Biochemist: The target is a DUF2490 domain-containing protein from Hymenobacter: MQKSTPFLWRGTMLLASLMLRMLHPASAQQTPRPAMRSNVSNAWLIFLSDTRLSKRWGIHAEAQVLRSRSSALGCQNVFRAGANYYVVDNLLLTGGYAYSQSALDGGLPGAPEHRLYQQVQLCDTKSRVQLQHRYRLEERWVQVQPGQQFIYLNRMRYQLRLTLPLIGKKLTEGVPFLVGSNEVFLGFGRNENKRLLQQNRAYLGLGYQITKAAAVEIGYLNQLVLPRQESRFEVNENVQFSLCFNPDLRPTASPATH

The starting nanobody, numbered sequentially, is: QVQLVESGGGLVQAGDSLRLSCAASGLTFPRIAVGWFRQAPGREREFVASINPDGRESYGTDSVKGRFAISRDNAKNTMYLQMNSLKPEDTAVYYCAAAIPLVDERDYVYWGQGTQVTVSS

A model of the two together, with the target as the first chain:
């Protein structure tokens, strides 16, 4: 039986405490707010999938649709695909490509962004709590409008995600769960102003495990954005809907599930 | 080719008002975040005001808030900064700037040449 180290426990407790502090309304209100129309909020529709094809290989896919309640902004879409490499049971490496565009109402095309990304995921379970660490490095080519020169940006992301089954000890079919996560965004490189922190996302949600492979979530996302050149924070409050689909298609996996 | 051209600067007395204009070519203001920055001699450039595609406004300091108002005219592809109750501390070169139009990011990547505003006692 592998013993937990004090450093892992202290790190997990510290990150959980930081997530609770970032969900606290007082922390979100320290940033000056712009004058805005009331009741402006966004809806995020998220699809996440890790499809395992063999002992070592799988496919990572994401789709994100951000819809603004202000129709003047329209939508932002992000699509991501990559190859998963399963090193050991709790360590997953991923590399791939993402495409982002703004979908605006009116006559103008969306602004494109191309990304390459590299990702490490570490999973652990303590008692009933599932813990996931995700490190993601992104190389980004962004246009302000279609036809303009691309601007190159680098970004590092770290996410901690905690999942607690509300019934029993494991996330099996039919189990509701509580989920929380926190993600920090660090920018760097030639086109960045050296300030590391660019964004924080704090999420709290409720989920339901529909099948062994499929789950849905609904939650609250507090998004703190630091515009690099404005020296002020923006705080966005979002409702997030997620569909997670993680089938296991290995030849040695049971076709009948369970 | 993207160009941002400021106009409306000049010399005024304390307490006066000025309206700065920023005309764009090669960009379409309804789809981007745009803003004003200023730089006094020997000082770092500072944020003054911005307006998002959805109309959300942001202002830099409390001394600017309530005296300055940002607006835009999408039909003319022009942004404005109305500056009221000007003080000698407002003396600076004022720059128009345009940002990447993403919900989760605001980097100003296009800049105008600047227009001088001088407020005398």
């Amino acid at each position: 039986m592998q013993k937990s180290t004090p450093f892992l426990w202290r790190g997990t407790m510290l990150l959980a405490s930081l997530m609770l502090r970032m969900l606290h309304p007082a922390s979100a209100q320290q940033t000056p707010r712009p004058a805005m129309r009331s009741n402006v909020s966004n809806a995020w529709l998220i699809f996440l999938s890790d499809t395992r094809l063999s002992k070592r290989w799988g496919i990572h896919a994401e789709a994100q649709v951000l819809r603004s309640r202000s129709s003047a902004l329209g939508c932002q879409n992000v699509f991501r695909a990559g190859a998963n490499y399963y090193v050991v049971d709790n360590l997953l490496l991923t590399g791939g490509y993402a495409y982002s565009q703004s979908a605006l109402d009116g006559g103008l095309p969306g602004a494109p962004e191309h990304r390459l990304y590299q990702q490490v995921q570490l999973c652990d379970t303590k008692s009933r709590v599932q813990l996931q660490h995700r490190y993601r490095l992104e190389e980004r080519w962004v246009q302000v409008q279609p036809g303009q020169q691309f601007i190159y940006l680098n970004r590092m992301r770290y996410q901690l995600r905690l999942t607690l089954p509300l019934i029993g000890k494991k996330l099996t079919e039919g189990v509701p769960f509580l989920v929380g996560s926190n993600e920090v965004f660090l920018g760097f490189g030639r086109n960045e102003n050296k300030r590391l922190l660019q964004q924080n996302r704090a999420y709290l949600g409720l989920g339901y495990q529909i099948t062994k492979a499929a789950a849905v979530e609904i939650g609250y996302l507090n998004q703190l954005v630091l515009p690099r050149q404005e020296s002020r924070f923006e705080v966005n409050e979002n409702v997030q809907f997620s569909l997670c689909f993680n089938p296991d298609l290995r030849p040695t996996a049971s076709p009948a599930t369970h | 080719q993207v160009q941002l051209v400021e106009s409306g600067g000049g010399l005024v007395q304390a307490g006066d008002s000025l309206r700065l204009s920023c005309a764009a070519s090669g960009l379409t203001f309804p789809r981007i975040a745009v803003g004003w920055f200023r730089q006094a001699p020997g000082r770092e450039r500072e944020f003054v005001a911005s307006i998002n595609p959805d109309g959300r406004e942001s202002y830099g300091t409390d001394s600017v808030k309530g005296r300055f108002a940002i607006s835009r005219d999408n039909a003319k592809n022009t942004m404005y900064l109305q500056m009221n109750s000007l003080k000698p501390e407002d003396t600076a070169v004022y720059y128009c700037a345009a940002a990447i139009p993403l919900v989760d990011e605001r980097d100003y990547v296009y800049w105008g040449q600047g227009t001088q505003v001088t407020v005398s006692s």

Structural biologist: All structures and binding effects here are computed, so experiments might show something different.

Biochemist: What does D to Y at position 107, in the binder's CDR3, do?

Structural biologist: D107 has no reliable contacts, since the starting design cannot be placed confidently. The variant comes out ahead in the prediction and becomes the incumbent. Y107 rests against target R228 and Q229, its ring probably offering a broad surface that aspartate lacks.

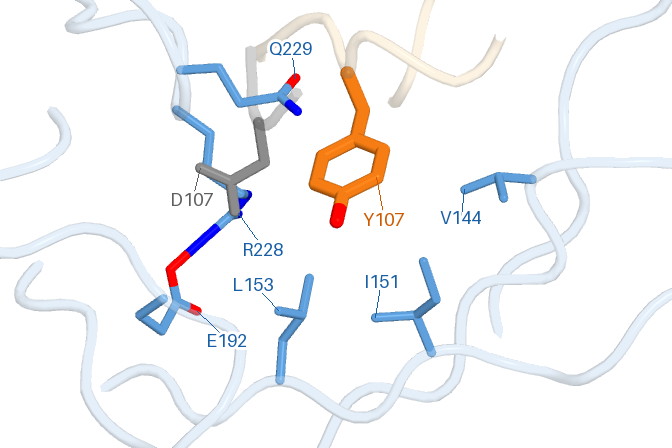
D to Y at position 107 near target R228 and Q229, with the old side chain gray, the new orange and target residues blue. Here and below, any dashes link polar atoms that lie close in one sampled model; the text counts only contacts that most of the models share.

Biochemist: And P to Q at position 101 with Y to T at position 108?

Structural biologist: In CDR3, P101 grazes target L73, S102 and A111, while Y108 packs and hydrogen-bonds with target Q229 and E230. The pair comes out far behind in the prediction, with no dependable pose. Losing either proline's rigidity or tyrosine's ring could be responsible.

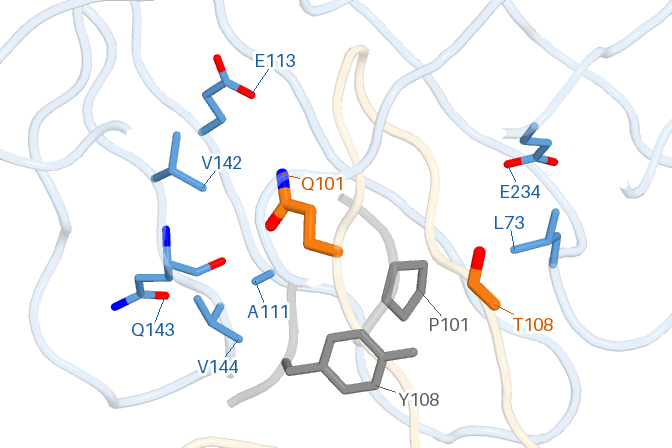
P to Q at position 101 and Y to T at position 108, with target L73, A111 and E234.

Biochemist: What about E to D at position 105?

Structural biologist: This CDR3 glutamate forms a salt bridge with target R228. The prediction comes out about level, so the incumbent stays. The shorter acid pairs with target R140 instead, perhaps an even trade, though binder L102 and D104 each lose a contact.

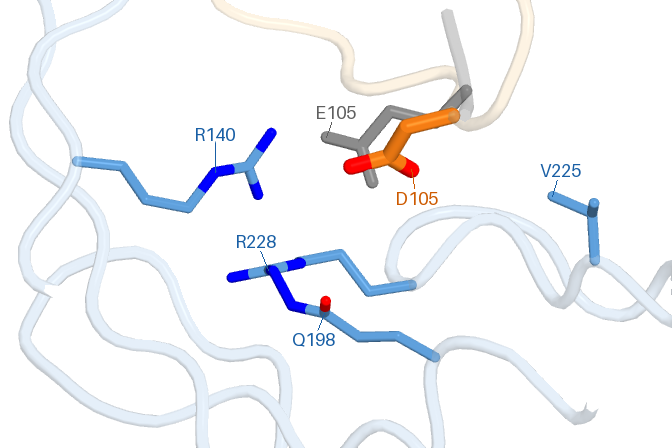
E to D at position 105, with target R140 and R228.

Biochemist: How do L to E at position 27 and D to P at position 104 fare?

Structural biologist: L27, in CDR1, has no consistent partner. D104, in CDR3, bridges to target R155 and R201 and makes a backbone hydrogen bond with Q76. This variant falls behind in the prediction, and its placement is uncertain. Proline lacks both the charge and a backbone NH, a plausible cause, though E27 may contribute.

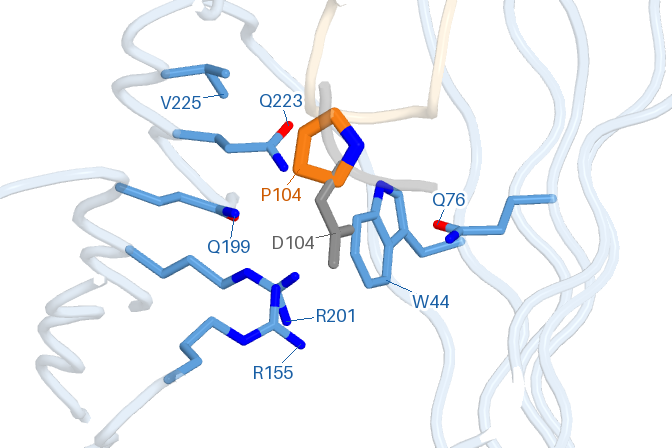
D to P at position 104, with target Q76, R155 and R201.

Biochemist: Suppose we take V to A at position 103?

Structural biologist: This CDR3 valine leans on target Q76 and V78. Alanine comes out ahead in the prediction and is kept. It only brushes target Q76 and nearby residues, but binder L27 and R31 gain packing and D62 pairs with target R232. A smaller side chain may let the nanobody settle differently, although D104 gives up its Q76 backbone bond and R155 bridge.

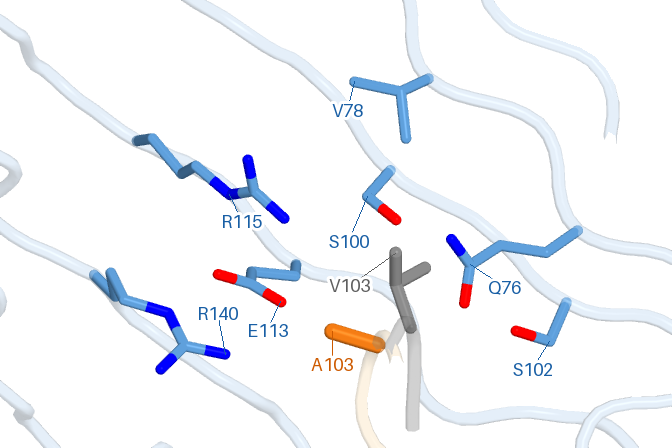
V to A at position 103, with target Q76, V78, E113 and R115.

Biochemist: Then I to M at position 100 with E to A at position 105?

Structural biologist: In CDR3, I100 contacts target V144. E105 lies against target P227 and R228, bonding to that arginine's backbone and charged tip. The prediction puts the pair far behind, without a trustworthy pose. I suspect the missing acid, but methionine's share is unknown.

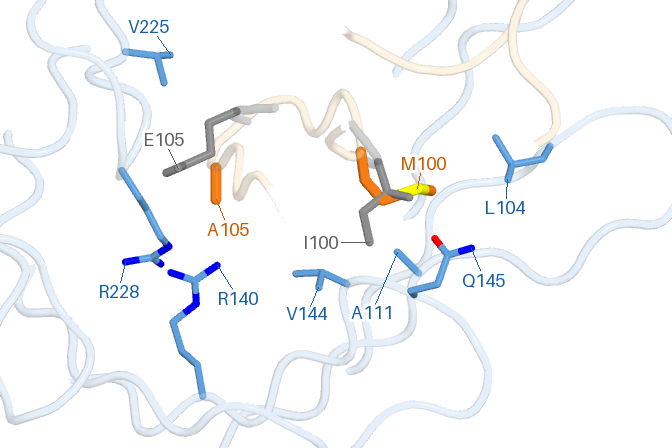
I to M at position 100 and E to A at position 105, with target V144 and R228.

Biochemist: What happens with D to P at position 54 and D to S at position 104?

Structural biologist: D54, in CDR2, touches target S70. D104 hydrogen-bonds to target Q76, Q199 and Q223 and pairs with R201. Together the mutations come out behind in the prediction. The binder shifts, P54 finds no steady partner and S104 barely reaches the target. Neutral serine probably cannot sustain that polar network, though the effects are inseparable.

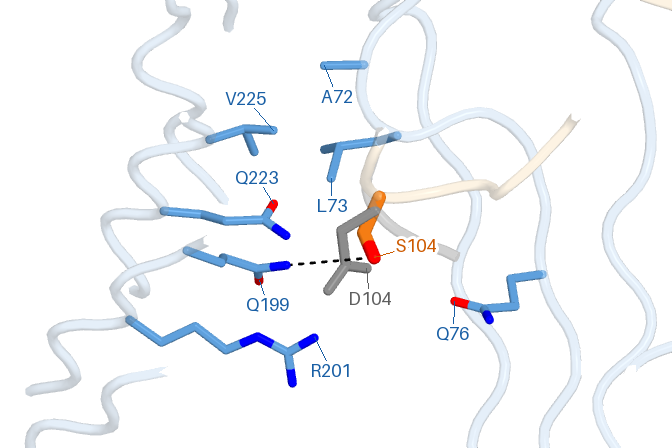
D to S at position 104, with target Q76, Q199, R201 and Q223.

Biochemist: And E to F at position 105 alone?

Structural biologist: The glutamate holds target P227 and R228, as before. Phenylalanine lands far behind in the prediction, and no convincing pose remains. With aspartate tolerated, the likely requirement is a carboxylate, whose salt bridge and hydrogen bond a hydrophobic ring cannot replace.

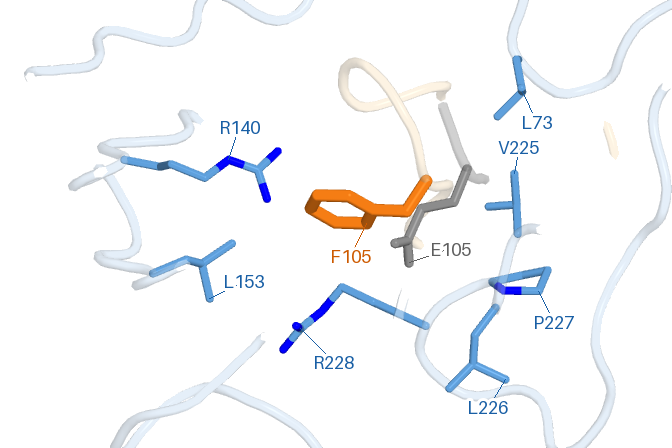
E to F at position 105, with target P227 and R228.

Biochemist: What of Y to S at position 108?

Structural biologist: Y108 still lies along target Q229 and E230, hydrogen-bonding to both. In the prediction serine comes out far behind, with no reliable placement. It retains a hydroxyl, so the ring's reach and packing seem to matter.

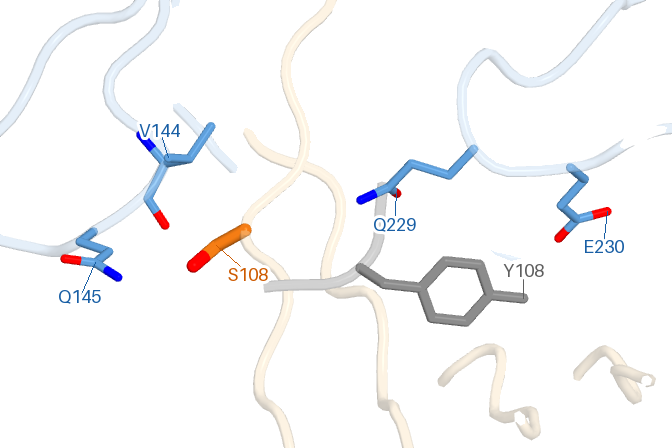
Y to S at position 108, overlaid on the incumbent's pose, with target Q229 and E230.

Biochemist: How about S to R at position 50 with D to N at position 54?

Structural biologist: In CDR2, S50 just skims target E230, and D54 touches target S70. The pair moves ahead in the prediction and becomes the incumbent. In a shifted pose, R50 forms a salt bridge with E230 and N54 lightly meets target D105. Adding a positive charge and removing a negative one may both suit these acidic neighbors.

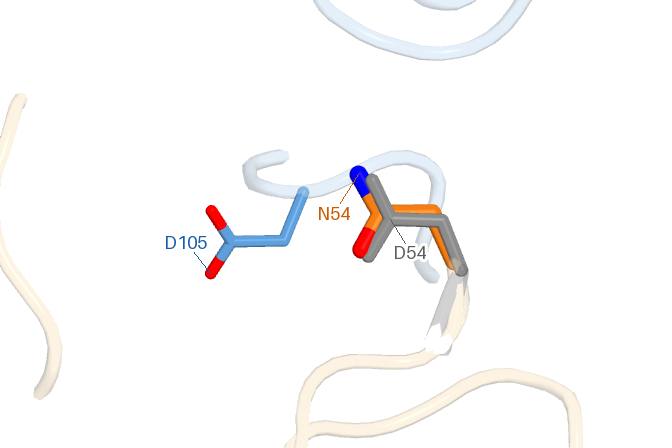
D to N at position 54 beside target D105, with the earlier binder overlaid on the variant's pose.

Biochemist: What does I to L at position 100 change?

Structural biologist: I100 sits on target V144. Neither comes out ahead in the prediction, so isoleucine stays. Leucine also reaches target V142, Q143 and I151, but binder D62 loses its salt bridge and P101 some packing, which may cancel the gain.

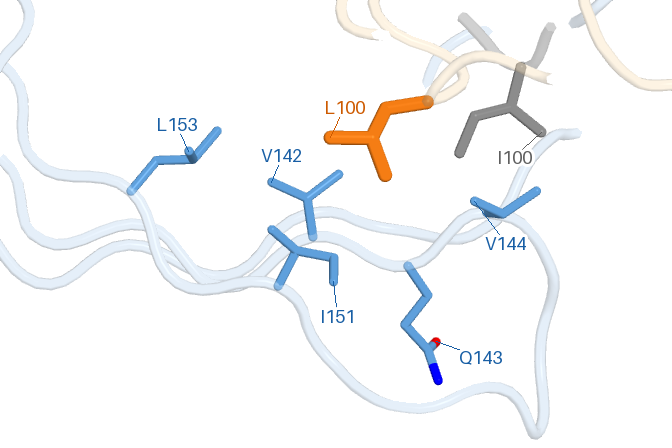
I to L at position 100, with target V142, Q143, V144 and I151.

Biochemist: And P to D at position 101 with Y to N at position 108?

Structural biologist: P101 now nestles against target S102, A103, L104 and G110, while Y108 holds target Q229 and E230. This variant comes out far behind in the prediction. The binder moves, and both new residues make only glancing contact. Losing the tyrosine could suffice, judging by serine, so aspartate's effect is unclear.

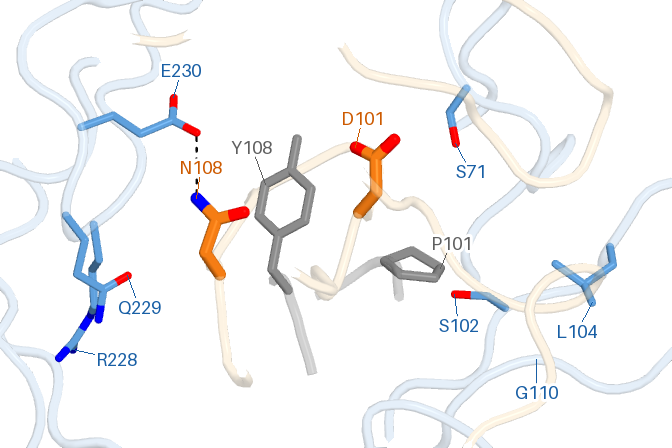
P to D at position 101 and Y to N at position 108, with target S102, L104, Q229 and E230.

Biochemist: What about R to Y at position 106 and Y to F at position 110?

Structural biologist: In CDR3, R106 pairs with target D105, E230 and E234, and Y110 packs and hydrogen-bonds with target Q145. The prediction places this variant ahead, and both mutations carry forward. Y106 packs on target A72 and L73 and bonds to A72's backbone, while F110 covers target V144 and Q145. Added nonpolar contact may offset the lost salt bridges, but neither mutation can be credited alone.

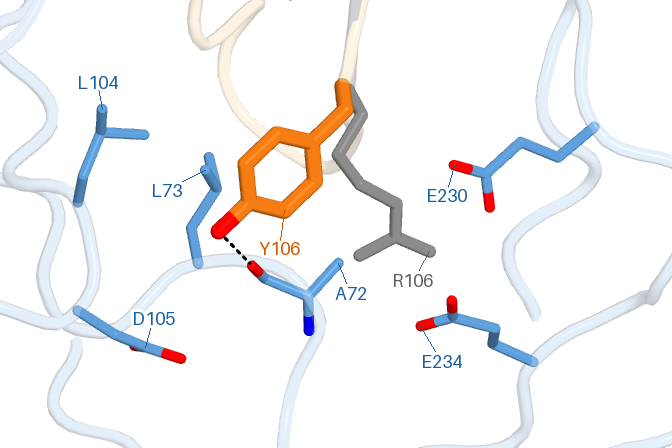
R to Y at position 106, with target A72, L73, D105, E230 and E234.

Biochemist: How do R to S at position 50 and P to I at position 101 compare?

Structural biologist: R50 bridges to target E230 and E234, and P101 contacts target L73, S102, L104 and G110. The variant comes out behind in the prediction. S50 manages a hydrogen bond to E230, and I101 retains only L73 and L104. Lost charge pairing, a poorer fit or both could explain it.

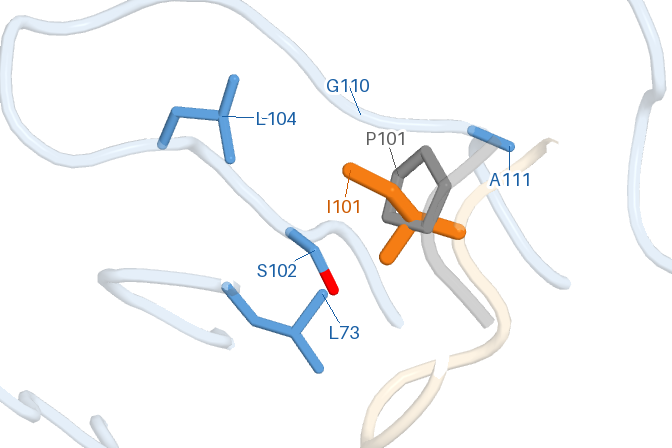
P to I at position 101, with target L73, S102, L104 and G110.

Biochemist: And E to D at position 105 with Y to R at position 106?

Structural biologist: E105 grips target P227 and R228, and Y106 lies on target A72 and L73. This pair comes out ahead in the prediction and is kept. Binder D105 preserves the R228 bonds, R106 regains target E230 and E234, and CDR1 adds hydrogen bonds to the backbone of target L108 and P109. Restored charge pairing may help, hinting that F110 drove the earlier gain, but neither effect is isolated.

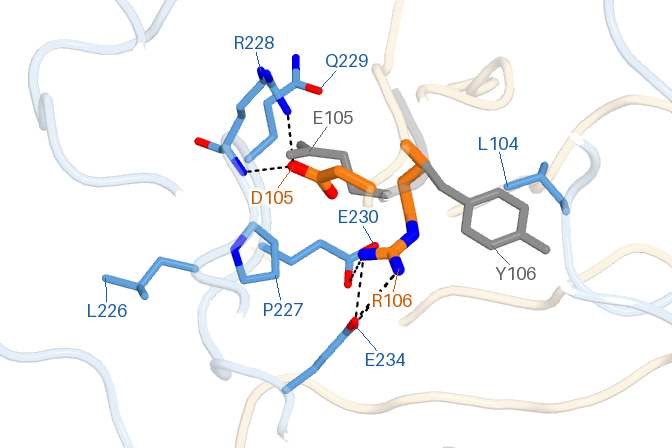
E to D at position 105 and Y to R at position 106, with target P227, R228, E230 and E234.

Biochemist: Which design is best overall?

Structural biologist: That one, far ahead of the start in the prediction and with a confidently modelled interface: QVQLVESGGGLVQAGDSLRLSCAASGLTFPRIAVGWFRQAPGREREFVARINPNGRESYGTDSVKGRFAISRDNAKNTMYLQMNSLKPEDTAVYYCAAAIPLADDRYYVFWGQGTQVTVSS

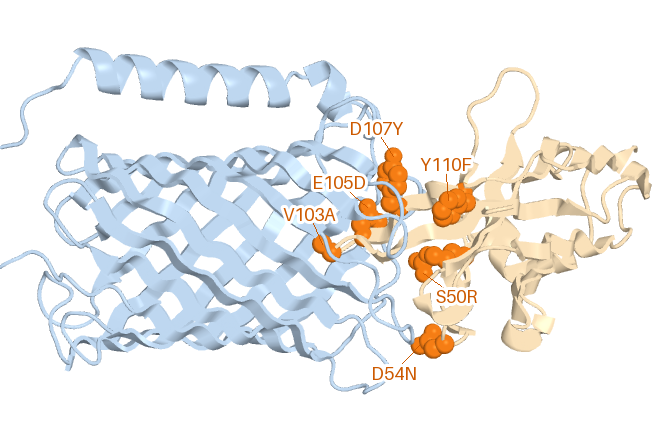
The final complex, with the target pale blue, the binder pale orange and side chains that differ from the start as orange spheres.

Biochemist: So what does this target want?

Structural biologist: The predictions favor an interface led by CDR3. Tyrosines at binder positions 107 and 108 flank target R228 to E230, an acid at 105 pairs with R228, and aspartate at 104 meets R201 and the surrounding glutamines. Small alanine suits 103, and isoleucine or leucine at 100 covers target V144. On evidence from paired mutations only, they also favor proline at 101, phenylalanine at 110, asparagine at 54, and arginines at 50 and perhaps 106 facing target E230 and E234. Avoid small polar residues at 108 and nonpolar ones at 105, and be wary of removing the charge at 104.